Engineer: The target is a DUF3127 domain-containing protein.

Target sequence: MEITGKIIAALEPREGVSKRTGNNWKSQEFVIETTDGQFPRHCVFRVFGEDRLRQFNIQVGQELTVSFDIDAHEYQGRWFNDISAWRVQAAQTQAAAPMAAQAAAPQIDVPAPTAVPEEDPTDDLPF

Starting minibinder sequence: SSPREEAWLEADYFAAEIVKRGLPGKAGQMGEALKKLSEEDQRGIIADNEVPAEVARAVMDAVRR

Predicted starting complex, target first:
């Protein structure tokens, strides 16, 4: 499954240490905004792994196509989606001049708003 | 990292979600990560993360599907 849009938020990374191996795990959530219709829509997705996070190098303001798997978990009789990215790529646009795209230069003409709702007490939430 | 190390780290991540964030409904996802590991490693990860016995049963049910 794929979604194309602009990254508008990078949420606080989560980290831990494997007691068995001593290696660190890392996970980070991002918000992608799409405007295919009249209204912006939003998707929160997770990237797992320090290597994947480094390789994907997701930055706020990037226009990406994100490939993901969907699963869900139950908490107290409610179901919550878990959206896990396994691939990202630059958004392909017809308006992107093919010659400029070949240059592969990062083009950030207009910075996106980076407002992230951080006031929610997430310690007690199932997501 | 090797595929085995990734599976260990992912299993530890889901165990932390279950135990530290109180999300036992992620037992199925932990089980899927553990399928890539030996039974010895599966038991070790469950014990090391102190996964509650009821949730550990659900994790192992998911491993054996």

Analyst: All structures and binding effects here are computed predictions, and none has been tested by experiment.

Engineer: The first candidate is Y13A, in helix 1 of the binder. What does removing the ring do?

Analyst: The starting design has no reliable placement on the target, so Y13's partners are unknown. The candidate is predicted to bind worse. Its placement is also uncertain, so contacts cannot explain the loss, and Y13 stays.

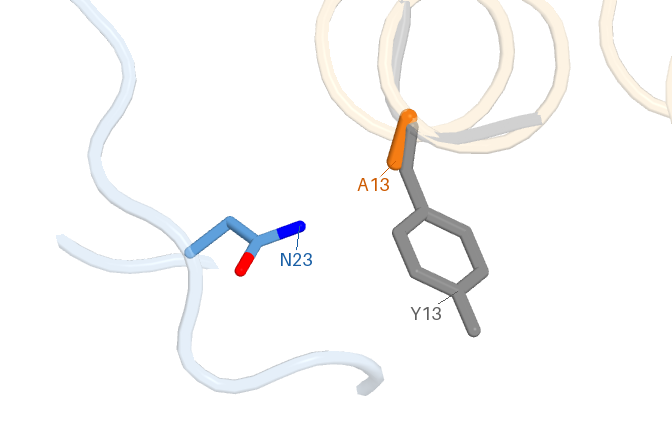
Y13A near target N23, with the old binder laid onto the new pose, the old side chain gray, the new one orange and target residues blue. Dashes in these pictures mark polar contacts in a single prediction; a bond that most other predictions lack is treated as absent in the text.

Engineer: What about D12A, next door, where the aspartate has no known partner either?

Analyst: It is predicted to destabilize the complex relative to the start. Alanine removes a carboxylate that could accept hydrogen bonds, but neither model is settled enough to show one.

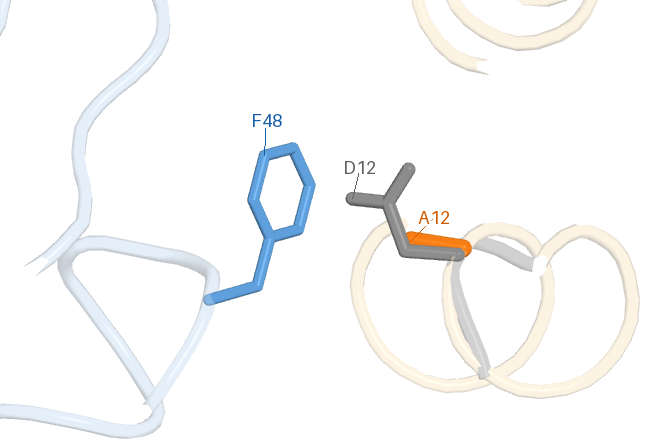
D12A and target F48, with the old binder laid onto the new pose.

Engineer: K26I trades a charged side chain in helix 2 for a branched hydrophobic one. How does it fare?

Analyst: The lysine's contacts cannot be assigned. Predicted binding is worse with isoleucine, and with the binder's position still unclear, there is no structural explanation.

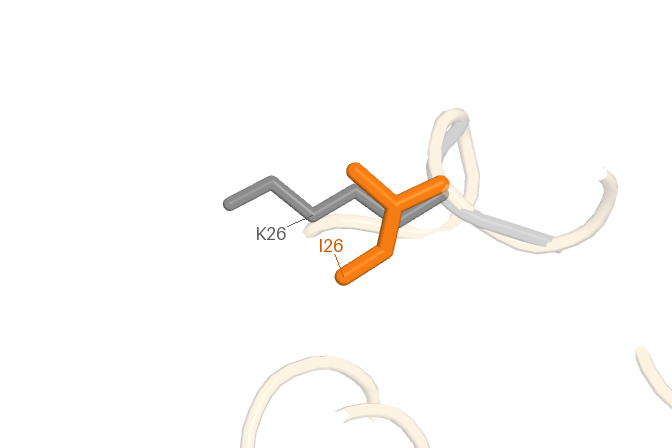
K26I, with the old binder laid onto the new pose and no target residue close enough to draw.

Engineer: Back in helix 1, what does D12T do?

Analyst: It replaces the aspartate, whose partners remain unresolved, with a neutral polar residue. This candidate is predicted to bind worse than the start. It has no dependable pose, though the result suggests that a hydroxyl cannot stand in for the carboxylate.

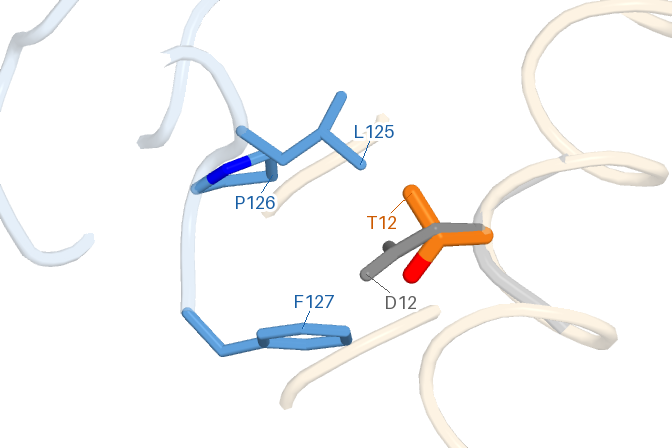
D12T with target L125, P126 and F127, the old binder laid onto the new pose.

Engineer: And D48W, which puts a large aromatic side chain in helix 3?

Analyst: What D48 touches in the starting design is unknown. The mutation is predicted to destabilize the complex, and the uncertain model does not show why. The start remains the best design so far.

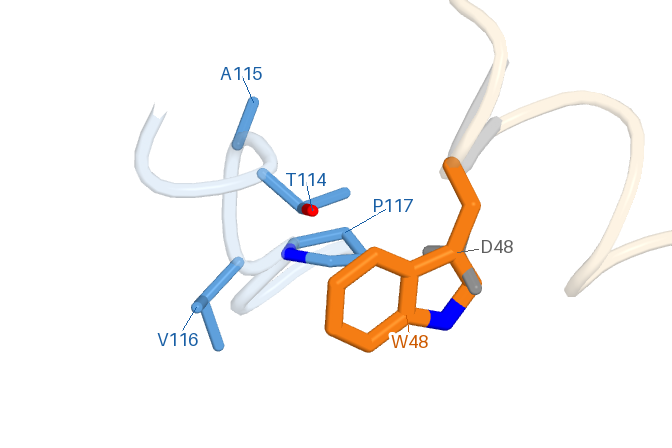
D48W with target T114, A115, V116 and P117, the old binder laid onto the new pose.

Engineer: L9S makes a helix 1 residue small and polar. What happens?

Analyst: The leucine has no contacts that can be trusted. With serine, the design is predicted to bind far better, and it becomes the best design so far. The binder now takes a well-defined position, with its S9 against target F48. A smaller side chain may give helix 1 room to settle onto the target's strands.

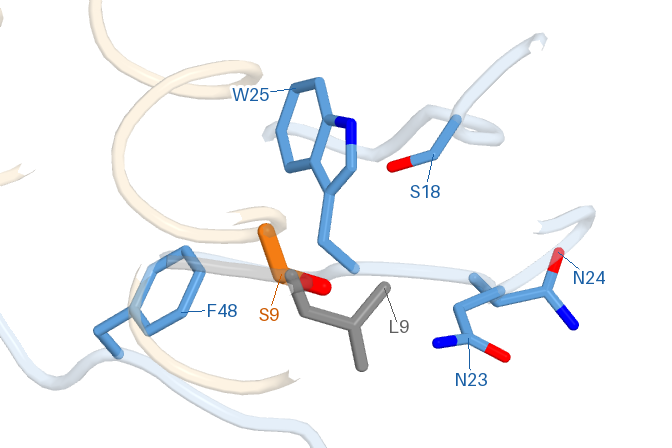
L9S with target S18, N23, N24, W25 and F48.

Engineer: Keeping S9, the next mutation is W8I. The tryptophan rests against target loop residues R20 and T21. How does isoleucine compare?

Analyst: It is predicted to stabilize the complex greatly and is carried forward. Binder I8 keeps the contact with target T21, while target R20 now meets binder I45 and forms a salt bridge with binder D41. An unfavorable pairing of binder E32 with target D71 disappears, although binder R4 comes near the similarly charged R20. Removing the bulky ring plausibly lets that target arginine engage helix 3 more fully.

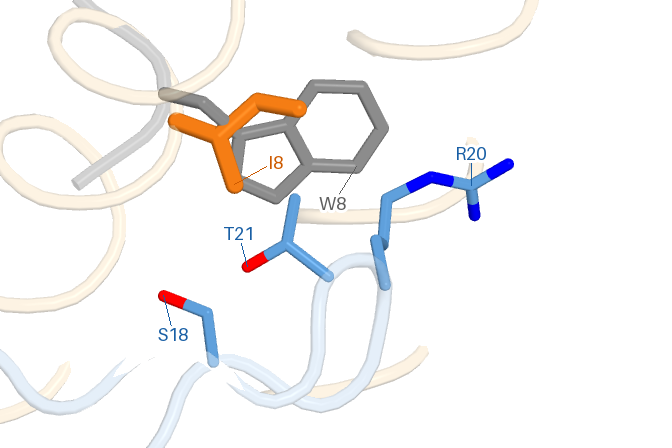
W8I with target S18, R20 and T21.

Engineer: In this design, binder S9 touches target W25 and F48. What if S9L restores the leucine?

Analyst: Predicted binding is about the same, so S9 stays. Leucine touches both aromatics and target N23, while target R20 exchanges its contact with binder I45 for one with I8. Since leucine is tolerated beside I8, its earlier cost may have come from crowding when the neighbor was tryptophan. A mutation's effect can depend on what surrounds it.

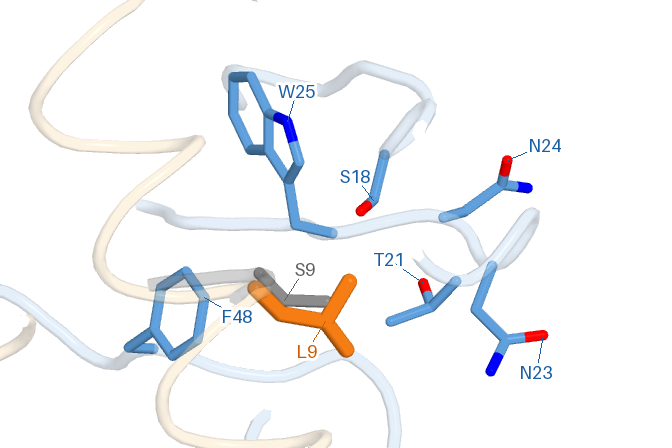
S9L with target S18, T21, N23, N24, W25 and F48.

Engineer: Binder V55, in helix 4, only grazes target Y75. What does V55M give?

Analyst: The predicted stability of the complex is essentially unchanged, and valine stays. The longer methionine lies against target Y75, and target R20 gains contact with binder I8 but loses its salt bridge to binder D48. These changes may offset each other.

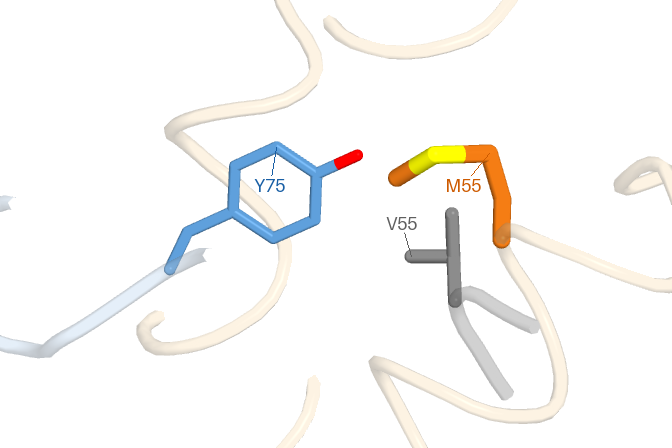
V55M with target Y75.

Engineer: Binder D12 now hydrogen-bonds to target S18 and sits against both S18 and W25. How does D12I do?

Analyst: It is predicted to bind far worse, and the binder no longer has a reliable placement. Isoleucine's side chain cannot make that hydrogen bond. Together with the alanine and threonine results, this suggests that the site favors a short carboxylate.

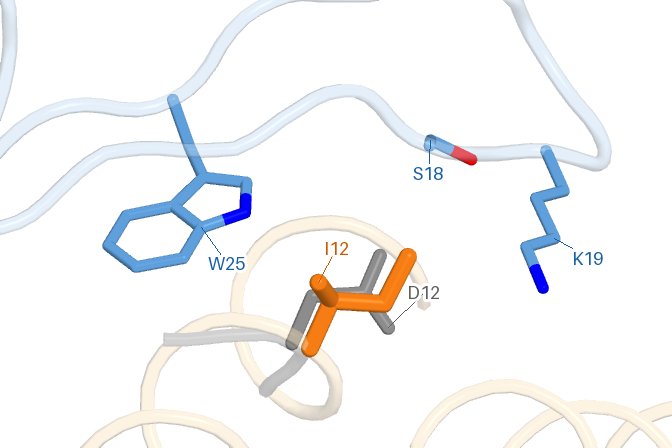
D12I with target S18, K19 and W25.

Engineer: What about D48W in the present design? Here the aspartate touches target K19, shares a backbone hydrogen bond with it, and forms a salt bridge with target R20.

Analyst: The mutation is predicted to destabilize the complex severely, leaving the pose uncertain. The salt bridge disappears with V55M at no net cost, so its loss is probably not the whole reason. Tryptophan may be too large to sit against this positively charged loop.

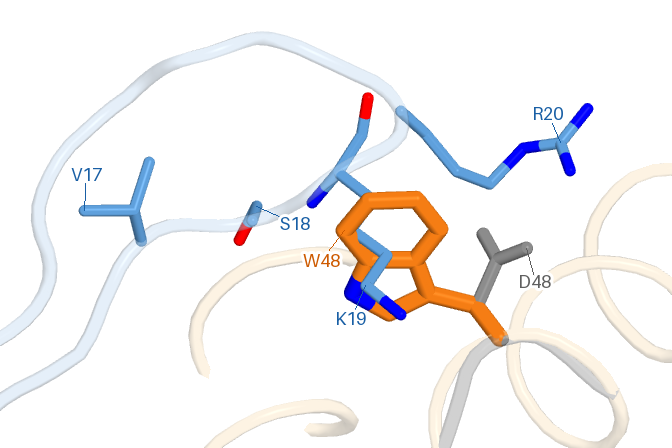
D48W with target V17, S18, K19 and R20, the variant laid onto the earlier design's pose.

Engineer: Binder Y13 lies across target W25, S27, R46 and F48. What does a negative charge do there, with Y13E?

Analyst: The candidate is predicted to bind worse. Glutamate forms salt bridges with target R14 and R46, hydrogen-bonds to S27 and still touches W25 and F48, while binder Q29 loses its hydrogen bond to the target F80 backbone. The new polar contacts apparently cannot repay the loss of a broad ring on a partly aromatic surface, perhaps because a charge must shed water to sit there.

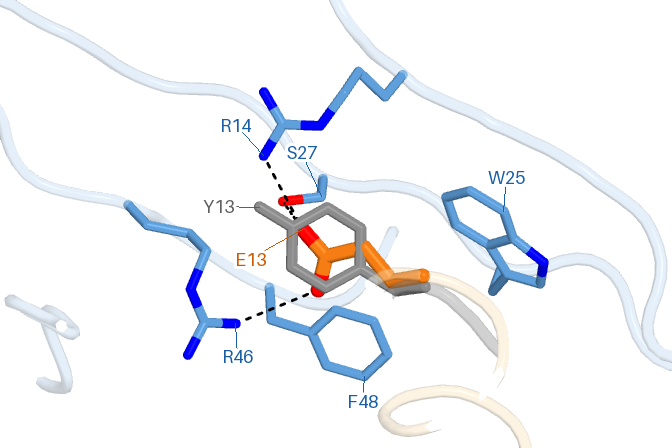
Y13E with target R14, W25, S27, R46 and F48.

Engineer: And Y13I, which offers that same patch a hydrophobic side chain?

Analyst: Predicted binding is far worse than for the best design so far. The binder shifts, and its I13 touches target W25, S27 and F48 but misses R46, which also loses its salt bridge to binder E10. A short, branched side chain seems unable to span the patch as tyrosine does.

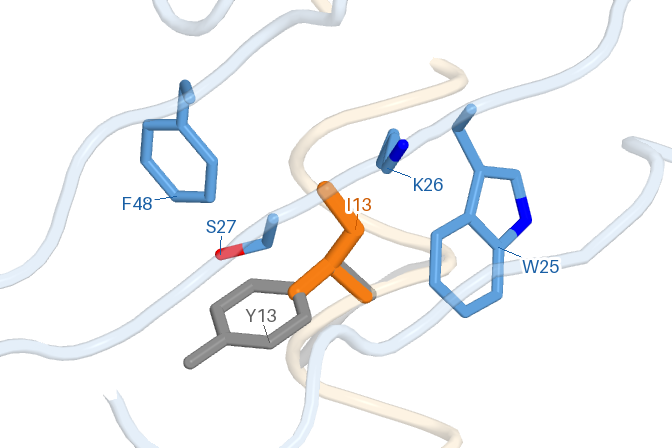
Y13I with target W25, K26, S27 and F48, the old binder laid onto the new pose.

Engineer: Binder G44, in helix 3, makes only slight contact with target R20. What comes of G44E?

Analyst: The design is predicted to bind about equally well, so glycine stays. Glutamate rests against target R20, but that arginine loses its salt bridge to binder D48, and binder E32 approaches the similarly charged target D71. Any benefit from the added contact may be cancelled elsewhere.

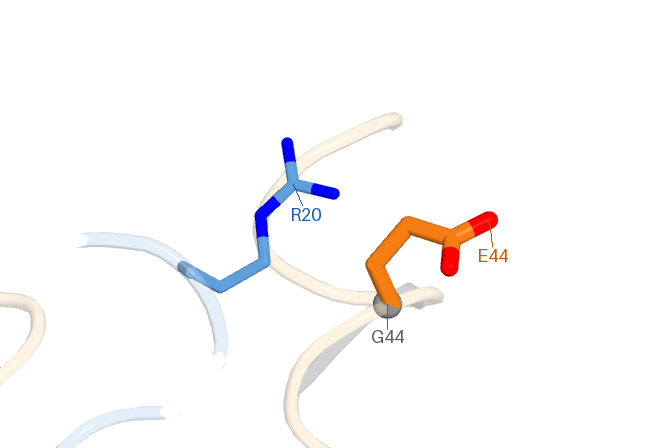
G44E with target R20, the old binder laid onto the new pose.

Engineer: In helix 4, binder E54 hydrogen-bonds to target Q76. What if E54Q removes its charge?

Analyst: Little change in stability is predicted, and E54 is retained. The pose moves, leaving the glutamine just brushing target Y75 and Q76. The original hydrogen bond therefore seems to contribute little.

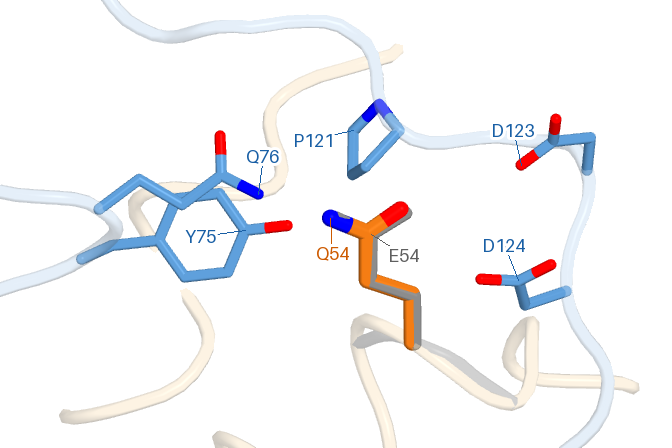
E54Q with target Y75, Q76, P121, D123 and D124, the old binder laid onto the new pose.

Engineer: Binder Q29, in helix 2, hydrogen-bonds to the backbone of target F80 and touches target D82. How does Q29F compare?

Analyst: It is predicted to bind better, and it joins I8 and S9 in the best design so far. The ring lies across target D71, A72, H73, F80, N81 and D82, and covering those strands probably outweighs the lost hydrogen bond. Elsewhere, binder F14 meets target D82, binder I8 meets target R20, and binder R21 forms a salt bridge with target E29. Binder D48 gives up its backbone hydrogen bond to target K19.

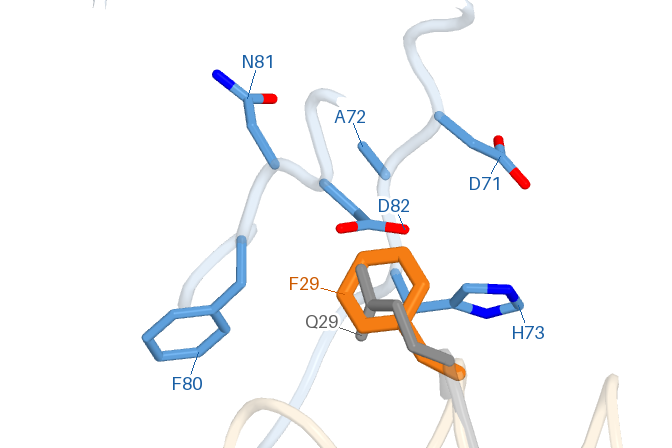
Q29F with target D71, A72, H73, F80, N81 and D82.

Engineer: Binder P24, also in helix 2, sits against target Y75. What does P24Y do?

Analyst: The complex is predicted to be about as stable as before, so proline stays. The new tyrosine touches the same target residue and finds no other partner, which may be why its extra size adds nothing.

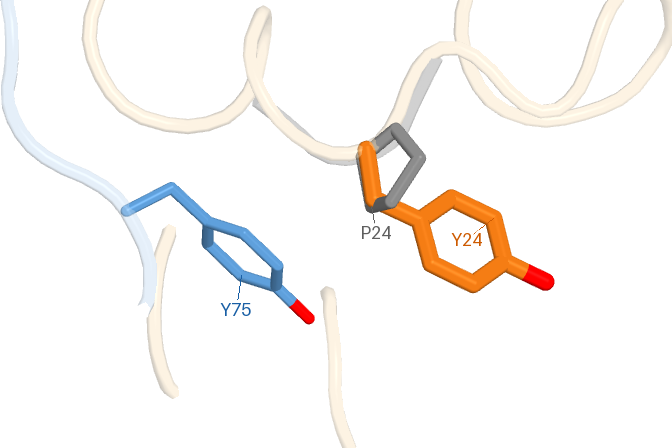
P24Y with target Y75.

Engineer: F14G removes the helix 1 side chain that touches target D82. What is the effect?

Analyst: It is predicted to destabilize the complex. Glycine makes no lasting target contact, and the salt bridges from binder E10 and R21 to target R46 and E29, respectively, are lost. Binder F29 trades target D71 for R46, and binder K26 brings its positive charge near that arginine. The F14 ring may help hold this region in position, and glycine may also weaken the helix.

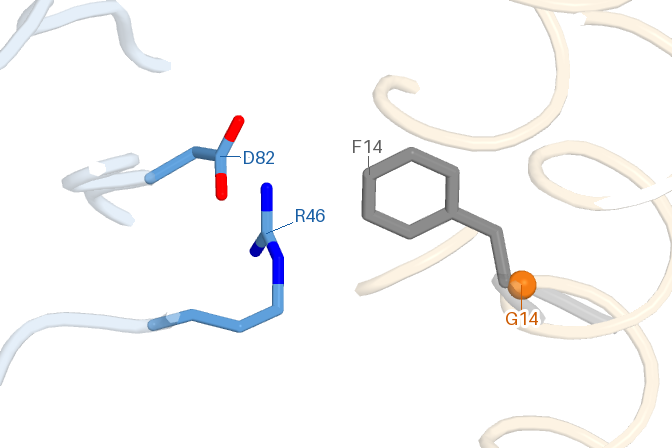
F14G with target R46 and D82.

Engineer: With binder Y13 still covering target W25, S27, R46 and F48, how does Y13L fare?

Analyst: Leucine is predicted to bind worse, so tyrosine stays. It keeps target W25, S27 and F48 but does not reach R46. Binder S9 also parts from target F48, and binder F14 from target D82. Leucine suits helices well, so the likelier problem is that it lacks tyrosine's reach and flat face.

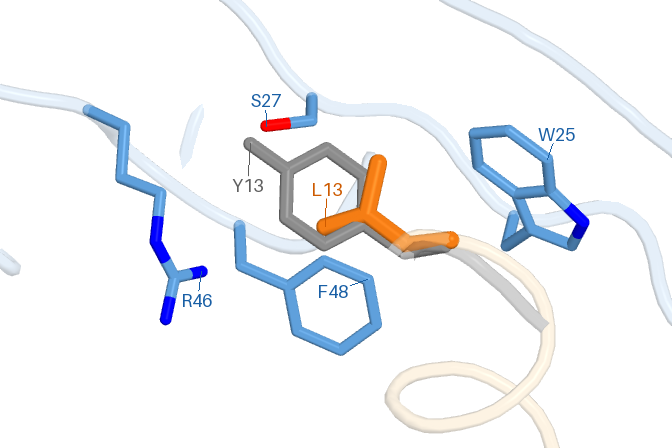
Y13L with target W25, S27, R46 and F48.

Engineer: Which design comes out best overall?

Analyst: The one carrying W8I, L9S and Q29F, which is predicted to bind far better than the start and has a well-defined modeled interface.

Its sequence is: SSPREEAISEADYFAAEIVKRGLPGKAGFMGEALKKLSEEDQRGIIADNEVPAEVARAVMDAVRR

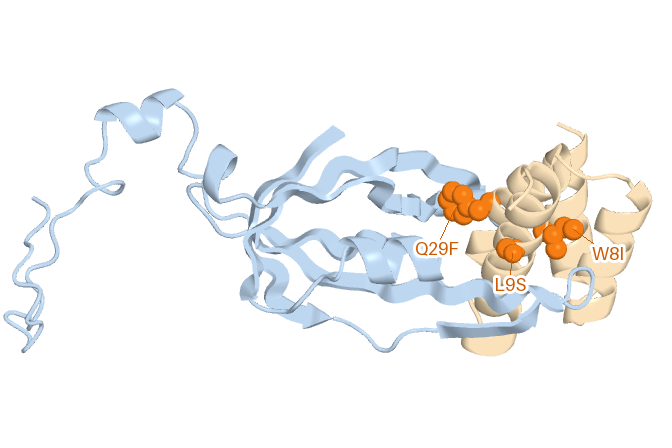
The whole final complex, with the target pale blue, the binder pale orange and the side chains that differ from the start as orange spheres.

Engineer: What does this target want from a binder?

Analyst: In helix 1, the predictions favor tyrosine at position 13, spanning target W25, S27, R46 and F48, and aspartate at 12, hydrogen-bonding to target S18. They prefer isoleucine to tryptophan at binder position 8, beside the target's R20 and T21, and phenylalanine to glycine at 14. Serine suits position 9, though leucine does about as well once I8 is present.

In helix 2, they favor phenylalanine at 29, covering the target strands around H73 and F80. In helix 3, they favor keeping aspartate at 48 beside target K19. Binder D41, E10 and R21 form modeled salt bridges with target R20, R46 and E29, respectively, though no candidate tests them directly.

The predictions argue against pairing W8 with L9, putting tryptophan at 48, removing the carboxylate at 12, or replacing the ring at 13 with a small, aliphatic or acidic side chain. The mutations at binder positions 24, 54 and 55, around target Y75 and Q76, make little predicted difference, as does glutamate at 44. Overall, the predictions favor side chains whose size and shape fit their patch, and an added contact or salt bridge alone is no assurance of better predicted binding.